User: The target is a DUF6980 domain-containing protein from Frankineae bacterium MT45: MSDEPPHMCEGMARALADLDVPVLYFDRFREYSIRVEDGGSASLAIEYCPFCGIELPSSLRVQWFDRLDQLGLEPESSALPLDLRTGAWWRRPPEPSGR
The starting binder is a nanobody: QVQLVESGGGLVQAGGSLKVSCAASGRTSYIEIMAWFRQAPGKEREFVSGISKGGRTGYADSVKGRFTISRDNTKNTVSLQMDSLKPEDTAVYYCAATLRNYLNIDRENRYHYWGQGTQVTVSS

Predicted structure:
């Protein structure tokens, strides 16, 4: 519920729910993509919704790896904070006292 | 972190050939696309060529048929073979990398990691 993709127009919602439609959303990085049907796991970034035409939220993949560098962690580390395993790390509001 | 270091620039006569290379280090397994951009004095930086991890390539119209990009994923290097060089190819050549597999590989603002550049000078 609170972990829904930030863009969910009717077309996108139908596509993400349909296993036969190769539109993907990856919440950890806040990324939309289409699957490359080459027998592997490759995907192609999309920057605009193909159904309603709006610009999609930007990917946070670089920011996620920057956070790992700050922590000295590898992506597969058992010490990876729980919020970095999902989209929680980018949904948390800023701390008010740190202005 | 990803670091990129270019090499192989230099001075060459018009009609000649030159190969520039870019070595990546750091978190190289997450690099999806590597590309070359160039900037001549007083001009905007422009896309030259790019190659994805899967081997998909792109070229600027001005270099098609003269330049060839190649990538060695085991050595984390990308090379640009430049043939039939012209004085207008004179520029600083920059290596760039992105962690996301964009279909349109010519968009400068999608590249997060950049090298310091290598000078290529083509004399008449």
């Amino acid at each position: 519920m609170s972990d829904e993709p930030p863009h969910m127009c009717e077309g996108m919602a139908r596509a993400l729910a349909d296993l036969d439609v190769p539109v993907l959303y990856f919440d950890r990085f806040r990324e939309y993509s289409i699957r490359v049907e080459d027998g592997g796991s490759a995907s192609l970034a999309i920057e605009y919704c193909p159904f309603c035409g709006i610009e999609l939220p930007s990917s946070l993949r670089v920011q996620w790896f920057d956070r790992l560098d700050q922590l000295g962690l590898e992506p597969e580390s058992s010490a990876l904070p729980l919020d970095l395993r999902t989209g929680a790390w980018w949904r948390r509001p800023p701390e008010p006292s740190g202005r | 972190q990803v670091q990129l270091v270019e090499s192989g620039g230099g001075l060459v006569q018009a009609g000649g050939s030159l190969k520039v290379s870019c070595a990546a280090s750091g978190r190289t397994s997450y690099i999806e696309i590597m590309a070359w951009f160039r900037q001549a004095p007083g001009k905007e930086r422009e896309f030259v060529s790019g190659i994805s991890k899967g081997g998909r390539t792109g070229y600027a119209d001005s270099v098609k048929g003269r330049f060839t990009i190649s990538r060695d994923n085991t050595k984390n290097t990308v090379s640009l073979q430049m043939d039939s060089l012209k004085p207008e190819d004179t520029a600083v050549y920059y290596c760039a990398a992105t962690l996301r597999n964009y279909l349109n590989i010519d968009r400068e603002n999608r590249y997060h990691y950049w090298g310091q550049g290598t000078q290529v000078t083509v004399s008449s």
Where do they meet?

Reply: The site spans a helical face around target Val62 and Phe65, and a strand and loop region including Glu31 and Ser41 to Glu47. The binder's CDR1 reaches the helical side and nearby acidic residues, while CDR3 touches both regions. Numbering is sequential along each chain, not by an antibody scheme. All structures and outcomes here come from computation, not experiment.

User: Substitutions go into the template, the best binder so far. What happens with Arg27 to Tyr, Leu99 to Trp and Tyr102 to Ser?

Reply: Predicted affinity decreases sharply. In the template, CDR1's Arg27 forms salt bridges with target Asp69 and Glu74, which neutral tyrosine cannot do. In CDR3, Leu99 rests on target Arg61, Val62 and Phe65, and Tyr102 on Ala45 and Glu47. The variant has no reliable pose, so the cause stays uncertain.

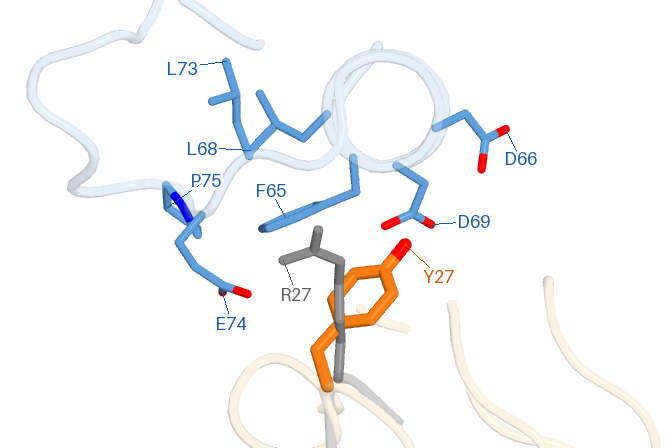
Arg27 to Tyr near target Asp69 and Glu74, overlaid on the template's pose, with the old side chain gray, the new one orange and target residues blue. Throughout, dashed lines are the polar contacts of just the one model drawn; a bond that most other predictions lack is treated as absent in the text.

User: What about Arg100 to Asn, Asn101 to Tyr and Tyr102 to Lys?

Reply: The calculation strongly disfavors this variant, and its placement is uncertain. The template's Arg100 pairs with target Glu31 and hydrogen-bonds to the Tyr32 backbone, while Asn101 bonds to the backbone of target Ser43 and Ala45. Replacing three neighboring residues may disrupt how CDR3 lies along this stretch.

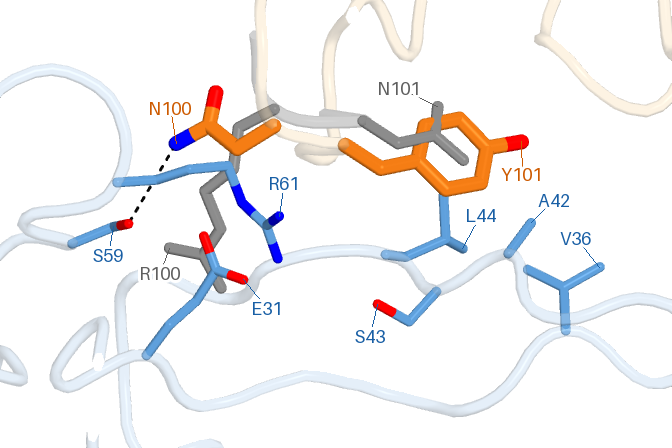
Arg100 to Asn and Asn101 to Tyr, with target Glu31, Ser43 and Leu44.

User: And Asn101 to Asp with His112 to Asn?

Reply: Predicted affinity is about unchanged, so the template stays. Asp101 keeps the backbone hydrogen bond with target Ala45 and trades the Ser43 bond for packing on Leu44, which binder Leu103 no longer contacts. Late in CDR3, Asn112 touches target Val62 as histidine does.

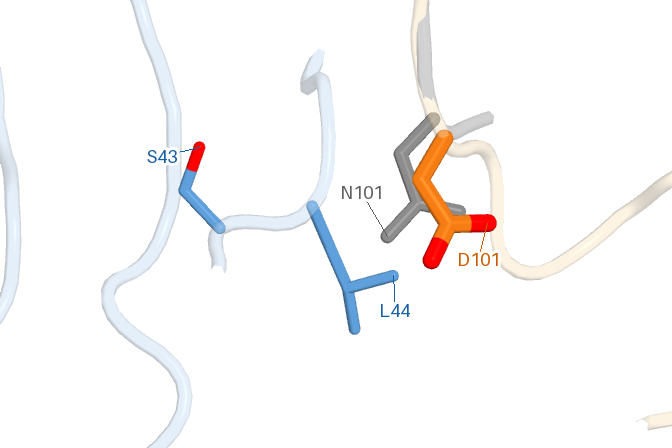
Asn101 to Asp beside target Ser43 and Leu44.

User: How do Leu99 to Phe and Arg100 to Val fare?

Reply: The calculation has no real preference, and neither is kept. Phe99 covers the same helical patch as leucine. Val100 gives up the salt bridge with target Glu31 and lies against Ser59 and Arg61, while binder Arg107 gains a bridge to target Glu47. Those gains may offset the loss.

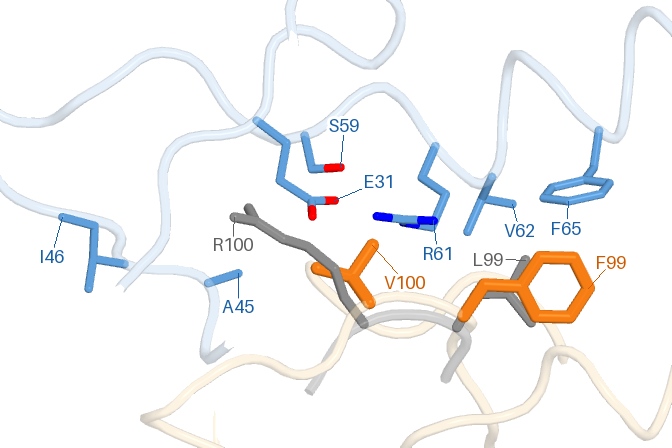
Leu99 to Phe and Arg100 to Val, with target Glu31, Arg61 and Phe65.

User: Take Tyr30 to Phe, Leu99 to Met and Tyr102 to Asp.

Reply: This is expected to hurt badly, and no dependable pose emerges. The template's Tyr30, in CDR1, sits against target Phe65 and Pro75, and phenylalanine retains that ring. Asp102 would put negative charge near target Glu47, a plausible but untested cause.

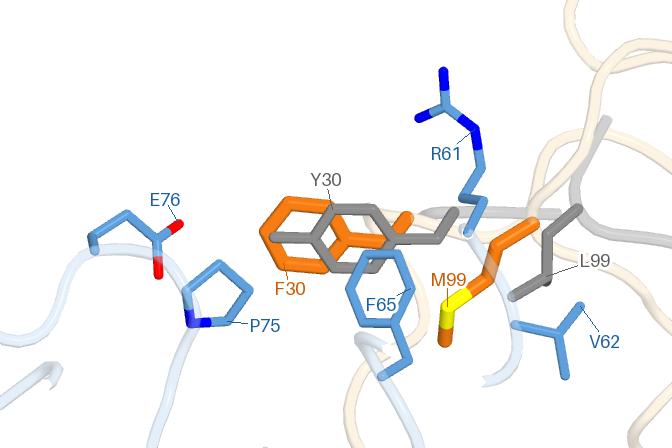
Tyr30 to Phe and Leu99 to Met, with target Val62, Phe65 and Pro75.

User: What of Tyr30 to Arg with Arg100 to Pro?

Reply: Predicted affinity drops steeply. With no credible pose, I can only infer why: Arg30 removes the ring from target Phe65 and Pro75, while Pro100 cannot pair with target Glu31 and constrains the CDR3 backbone.

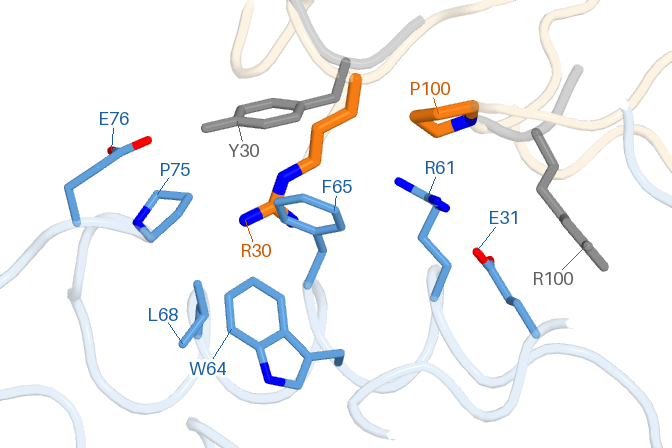
Tyr30 to Arg and Arg100 to Pro, overlaid on the template's pose, with target Glu31, Phe65 and Pro75.

User: Suppose Tyr30 to Arg comes with Asn101 to Phe and Tyr102 to Phe.

Reply: That is heavily disfavored by the calculation, which cannot place the binder with confidence. Phe101 lacks the polar side chain that suits the backbone of target Ser43, and Phe102 lacks a hydroxyl. Arg30 recurs from the previous variant, making it a suspect without isolating it.

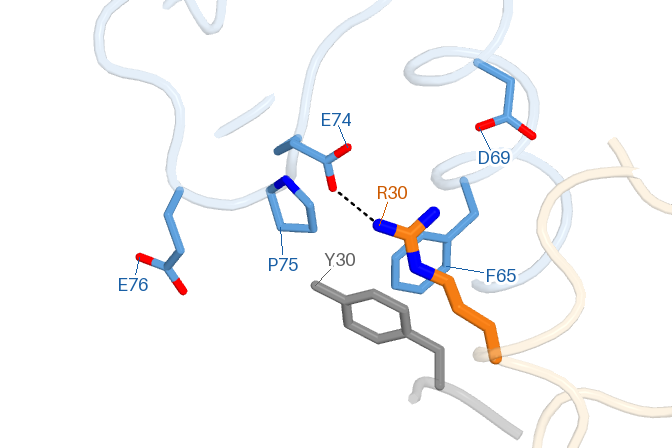
Tyr30 to Arg near target Phe65, Glu74 and Pro75.

User: What do Arg100 to Ser, Leu103 to Asp and Arg110 to Lys do?

Reply: They are expected to hurt. Ser100 hydrogen-bonds to target Glu31 and Ser59 but supplies no charge. Lys110, in CDR3, touches target Glu47 without arginine's salt bridge, although binder Arg107 forms one. Asp103 only grazes target Leu44, whose nonpolar side chain probably suits leucine better.

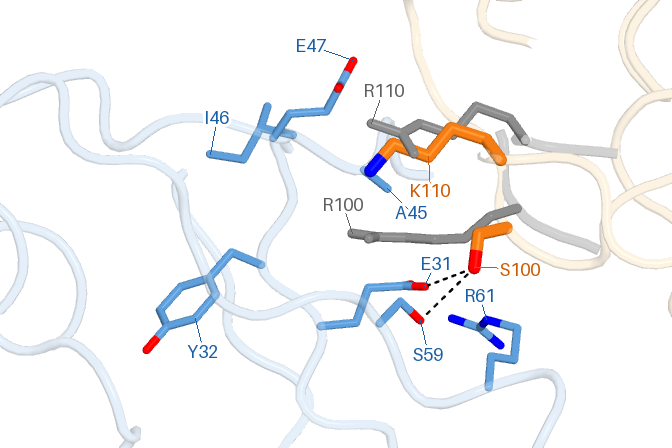
Arg100 to Ser and Arg110 to Lys, with target Glu31, Glu47 and Ser59.

User: How about Thr28 to Ala and Leu103 to Tyr?

Reply: Predicted affinity increases, and this variant becomes the template. Position 28, in CDR1, has no lasting target contact before or after. Tyr103 lies against target Leu44 as leucine does, perhaps offering a broader surface, though the contacts alone do not explain the gain.

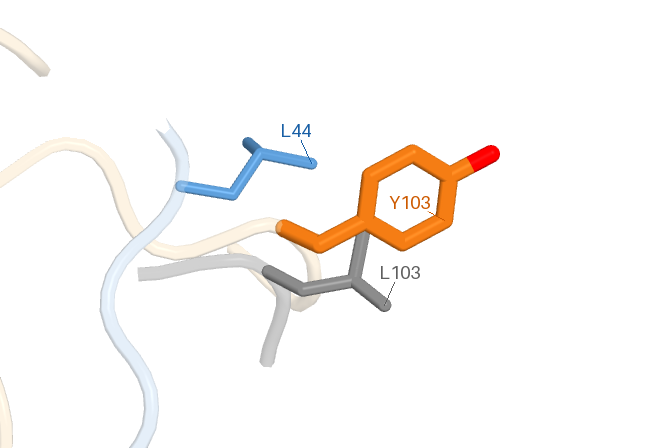
Leu103 to Tyr beside target Leu44.

User: What happens with Tyr30 to Leu, Asn101 to Leu and Tyr102 to Ser?

Reply: The calculation disfavors them by a wide margin and gives no trustworthy pose. The substitutions remove the rings facing target Phe65 and Ala45, along with the polar side chain near Ser43. Any of these losses could matter.

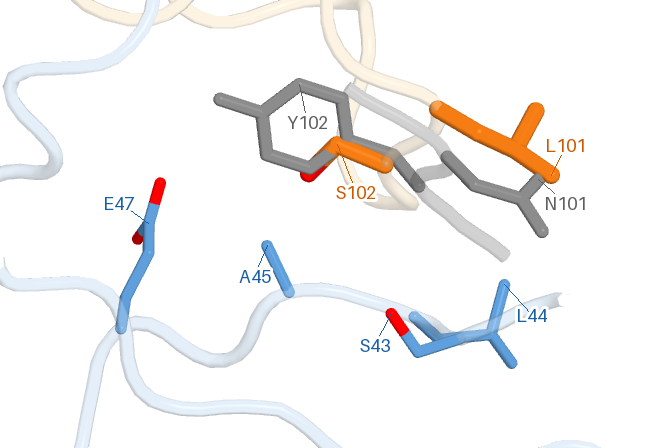
Asn101 to Leu and Tyr102 to Ser, with target Ser43, Ala45 and Glu47.

User: And Arg27 to Asn, Tyr103 to Arg and Arg110 to Gly?

Reply: Predicted affinity falls greatly, with the pose unresolved. Asn27 and Gly110 cannot make the template's salt bridges to target Asp69, Glu74 and Glu47, and Arg103 brings charge to nonpolar target Leu44. Anchors on both sides of the site are probably weakened together.

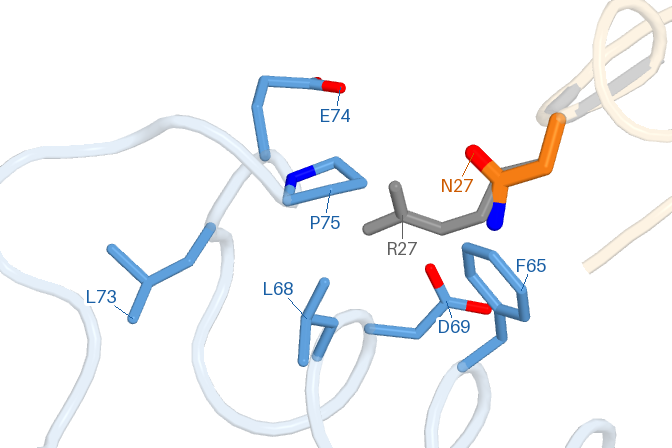
Arg27 to Asn, overlaid on the template's pose, near target Asp69 and Glu74.

User: Consider Tyr30 to Ser, Arg100 to Lys and Tyr102 to Met.

Reply: These are expected to hurt severely. Ser30 scarcely reaches target Phe65 and loses Pro75. Lys100 stays positive but only brushes target Glu31, without the salt bridge or the Tyr32 backbone bond. Met102 retains target Glu47 but loses Ala45. Contact thins at every substituted position, which likely explains the result.

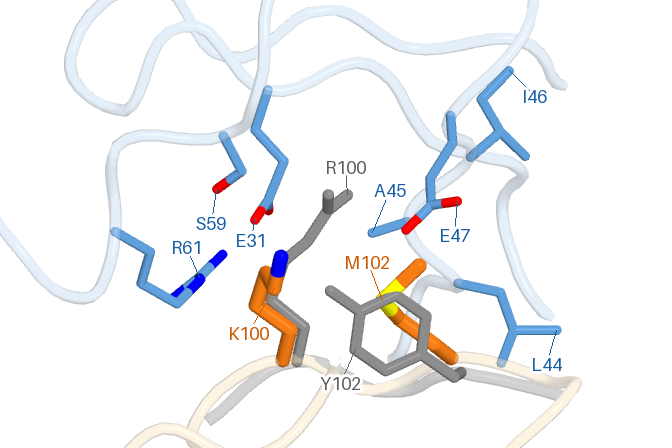
Arg100 to Lys and Tyr102 to Met, with target Glu31, Ala45 and Glu47.

User: What about Ile105 to Leu, Asn109 to Lys and Arg110 to Tyr?

Reply: The calculation favors this variant, and all three CDR3 substitutions enter the template. Lys109 takes over the salt bridge with target Glu47, where asparagine has no steady contact. Tyr110 packs against that glutamate and hydrogen-bonds to it. Engaging Glu47 twice may explain the gain, as position 105 has no persistent target contact either way.

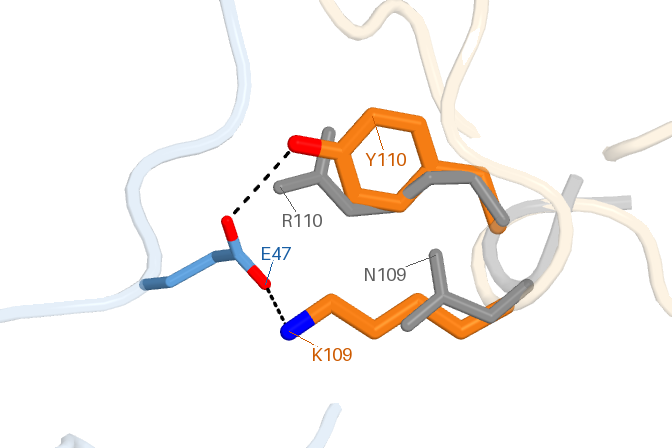
Asn109 to Lys and Arg110 to Tyr around target Glu47.

User: How do Arg100 to Val, Asn101 to Asp and Tyr110 to Lys compare?

Reply: Predicted affinity decreases. Val100 loses target Glu31 and Tyr32, and Asp101 exchanges the Ser43 bond for Leu44 packing. Lys110 touches target Glu47 without hydrogen bonding, and the bridge passes from binder Lys109 to Arg107. Val100 and Asp101 each appear in an earlier neutral variant, which casts suspicion on Lys110 or the combination.

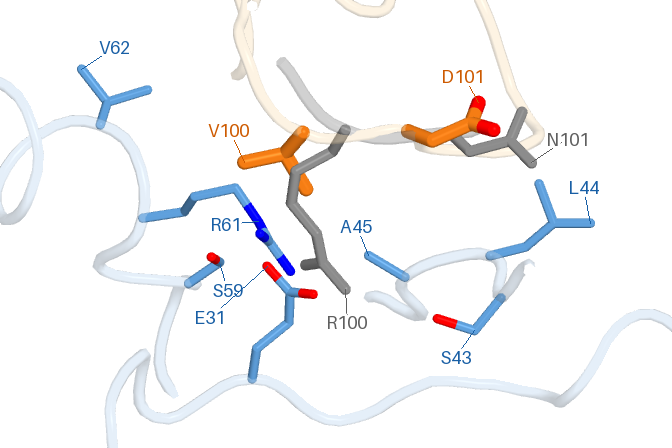
Arg100 to Val and Asn101 to Asp, with target Glu31, Ser43 and Leu44.

User: Take Arg27 to Gly, Arg100 to Asn and Tyr110 to His.

Reply: A large loss of affinity is predicted, and the binder finds no convincing position. Both arginines pair with target carboxylates in the template, so their joint removal is a likely cause. Whether His110 can replace tyrosine at target Glu47 remains unknown.

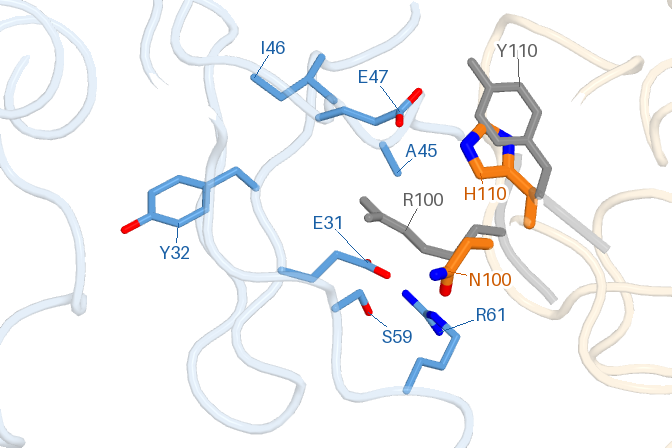
Arg100 to Asn and Tyr110 to His, with target Glu31, Tyr32 and Glu47.

User: What do Gly58 to Glu, Asn101 to Asp and Asn104 to Glu do?

Reply: They are expected to help, and the template takes all three. Asp101 now hydrogen-bonds to target Ser41 and the Ala42 backbone, and its own backbone pairs with Ser43 instead of Ala45. Glu104 gains contact with target Leu44, while position 58, in CDR2, still has no steady contact. Binder Tyr30 adds hydrogen bonds to target Glu74 and Glu76, though Tyr110 loses its bond to Glu47. Asp101 does not shift this way in earlier variants, so the gain probably depends on its context.

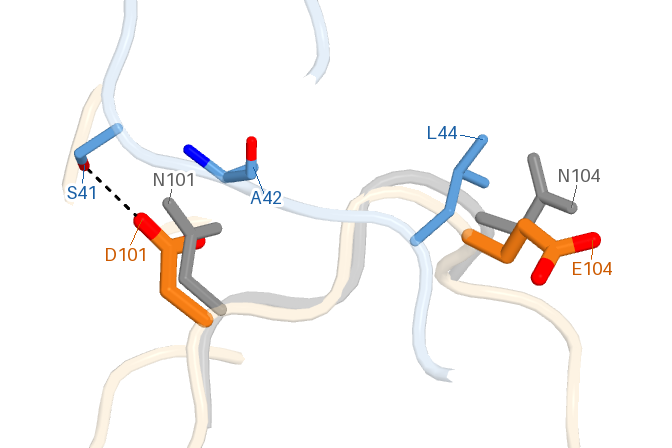
Asn101 to Asp and Asn104 to Glu, with the old binder overlaid on the new pose, beside target Ser41, Ala42 and Leu44.

User: And Arg27 to Phe, Tyr102 to Ile and Tyr103 to Met?

Reply: The calculation strongly disfavors them. Phe27 lies against target Phe65, Leu68, Asp69 and Pro75 but loses both salt bridges and the Leu73 backbone bond. Ile102 hardly meets target Ala45. The template's Tyr103 spans target Val36 and Ala42 to Leu44, whereas Met103 merely skims Leu44. The new packing apparently cannot repay these losses.

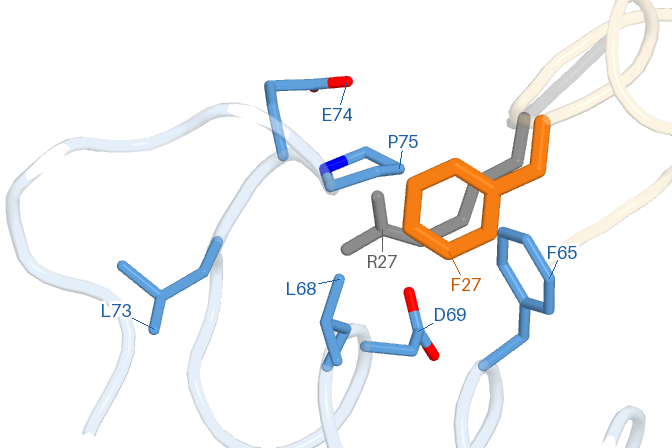
Arg27 to Phe among target Phe65, Leu68, Asp69, Glu74 and Pro75.

User: What about Asp101 to Leu with Tyr103 to His?

Reply: Predicted affinity goes down. Leu101 cannot make aspartate's hydrogen bonds to target Ser41 and Ala42, and its backbone pairs with Ala45 again. The smaller His103 contacts only target Leu44, and binder Tyr30 loses its bonds to target Glu74 and Glu76. CDR3 seems to slip back to its earlier arrangement.

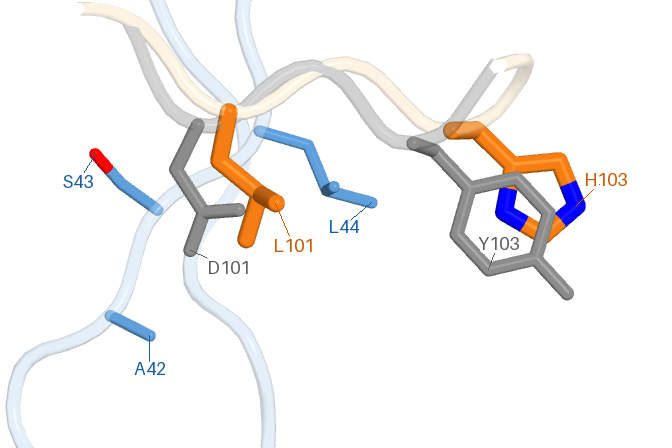
Asp101 to Leu and Tyr103 to His, with the old binder overlaid on the new pose, beside target Ala42, Ser43 and Leu44.

User: Which design comes out best?

Reply: The template carrying Ala28, Glu58, Asp101, Tyr103, Glu104, Leu105, Lys109 and Tyr110. Its predicted affinity is far above the starting binder's, and its modelled interface is confident.
Its sequence is: QVQLVESGGGLVQAGGSLKVSCAASGRASYIEIMAWFRQAPGKEREFVSGISKGGRTEYADSVKGRFTISRDNTKNTVSLQMDSLKPEDTAVYYCAATLRDYYELDREKYYHYWGQGTQVTVSS

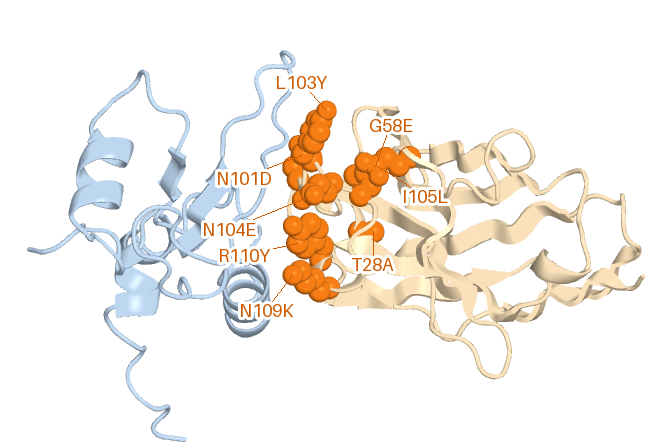
The whole final complex, with the target pale blue, the binder pale orange and side chains that differ from the start as orange spheres.

User: So what does this target want from a binder?

Reply: The predictions favor positive side chains facing its acidic residues: binder Arg27 at target Asp69 and Glu74, Arg100 at Glu31, and Lys109 at Glu47. Arg100 is negotiable, since valine is tolerated alongside Phe99.

They also favor binder Tyr30 on target Phe65 and Pro75, with hydrogen bonds to Glu74 and Glu76, and a hydrophobic residue such as leucine at binder position 99 against the helix. Along target Ser41 to Ala45, the preferred CDR3 offers Asp101 for hydrogen bonding, Tyr102 and Tyr103 for broad packing, and Glu104 beside target Leu44.

The calculations argue against replacing binder Arg27, Tyr30 or Tyr102, since every variant that does so is strongly disfavored, and against small or charged side chains at position 103. Because substitutions always come in groups here, these preferences are inferred from patterns, not from isolated effects.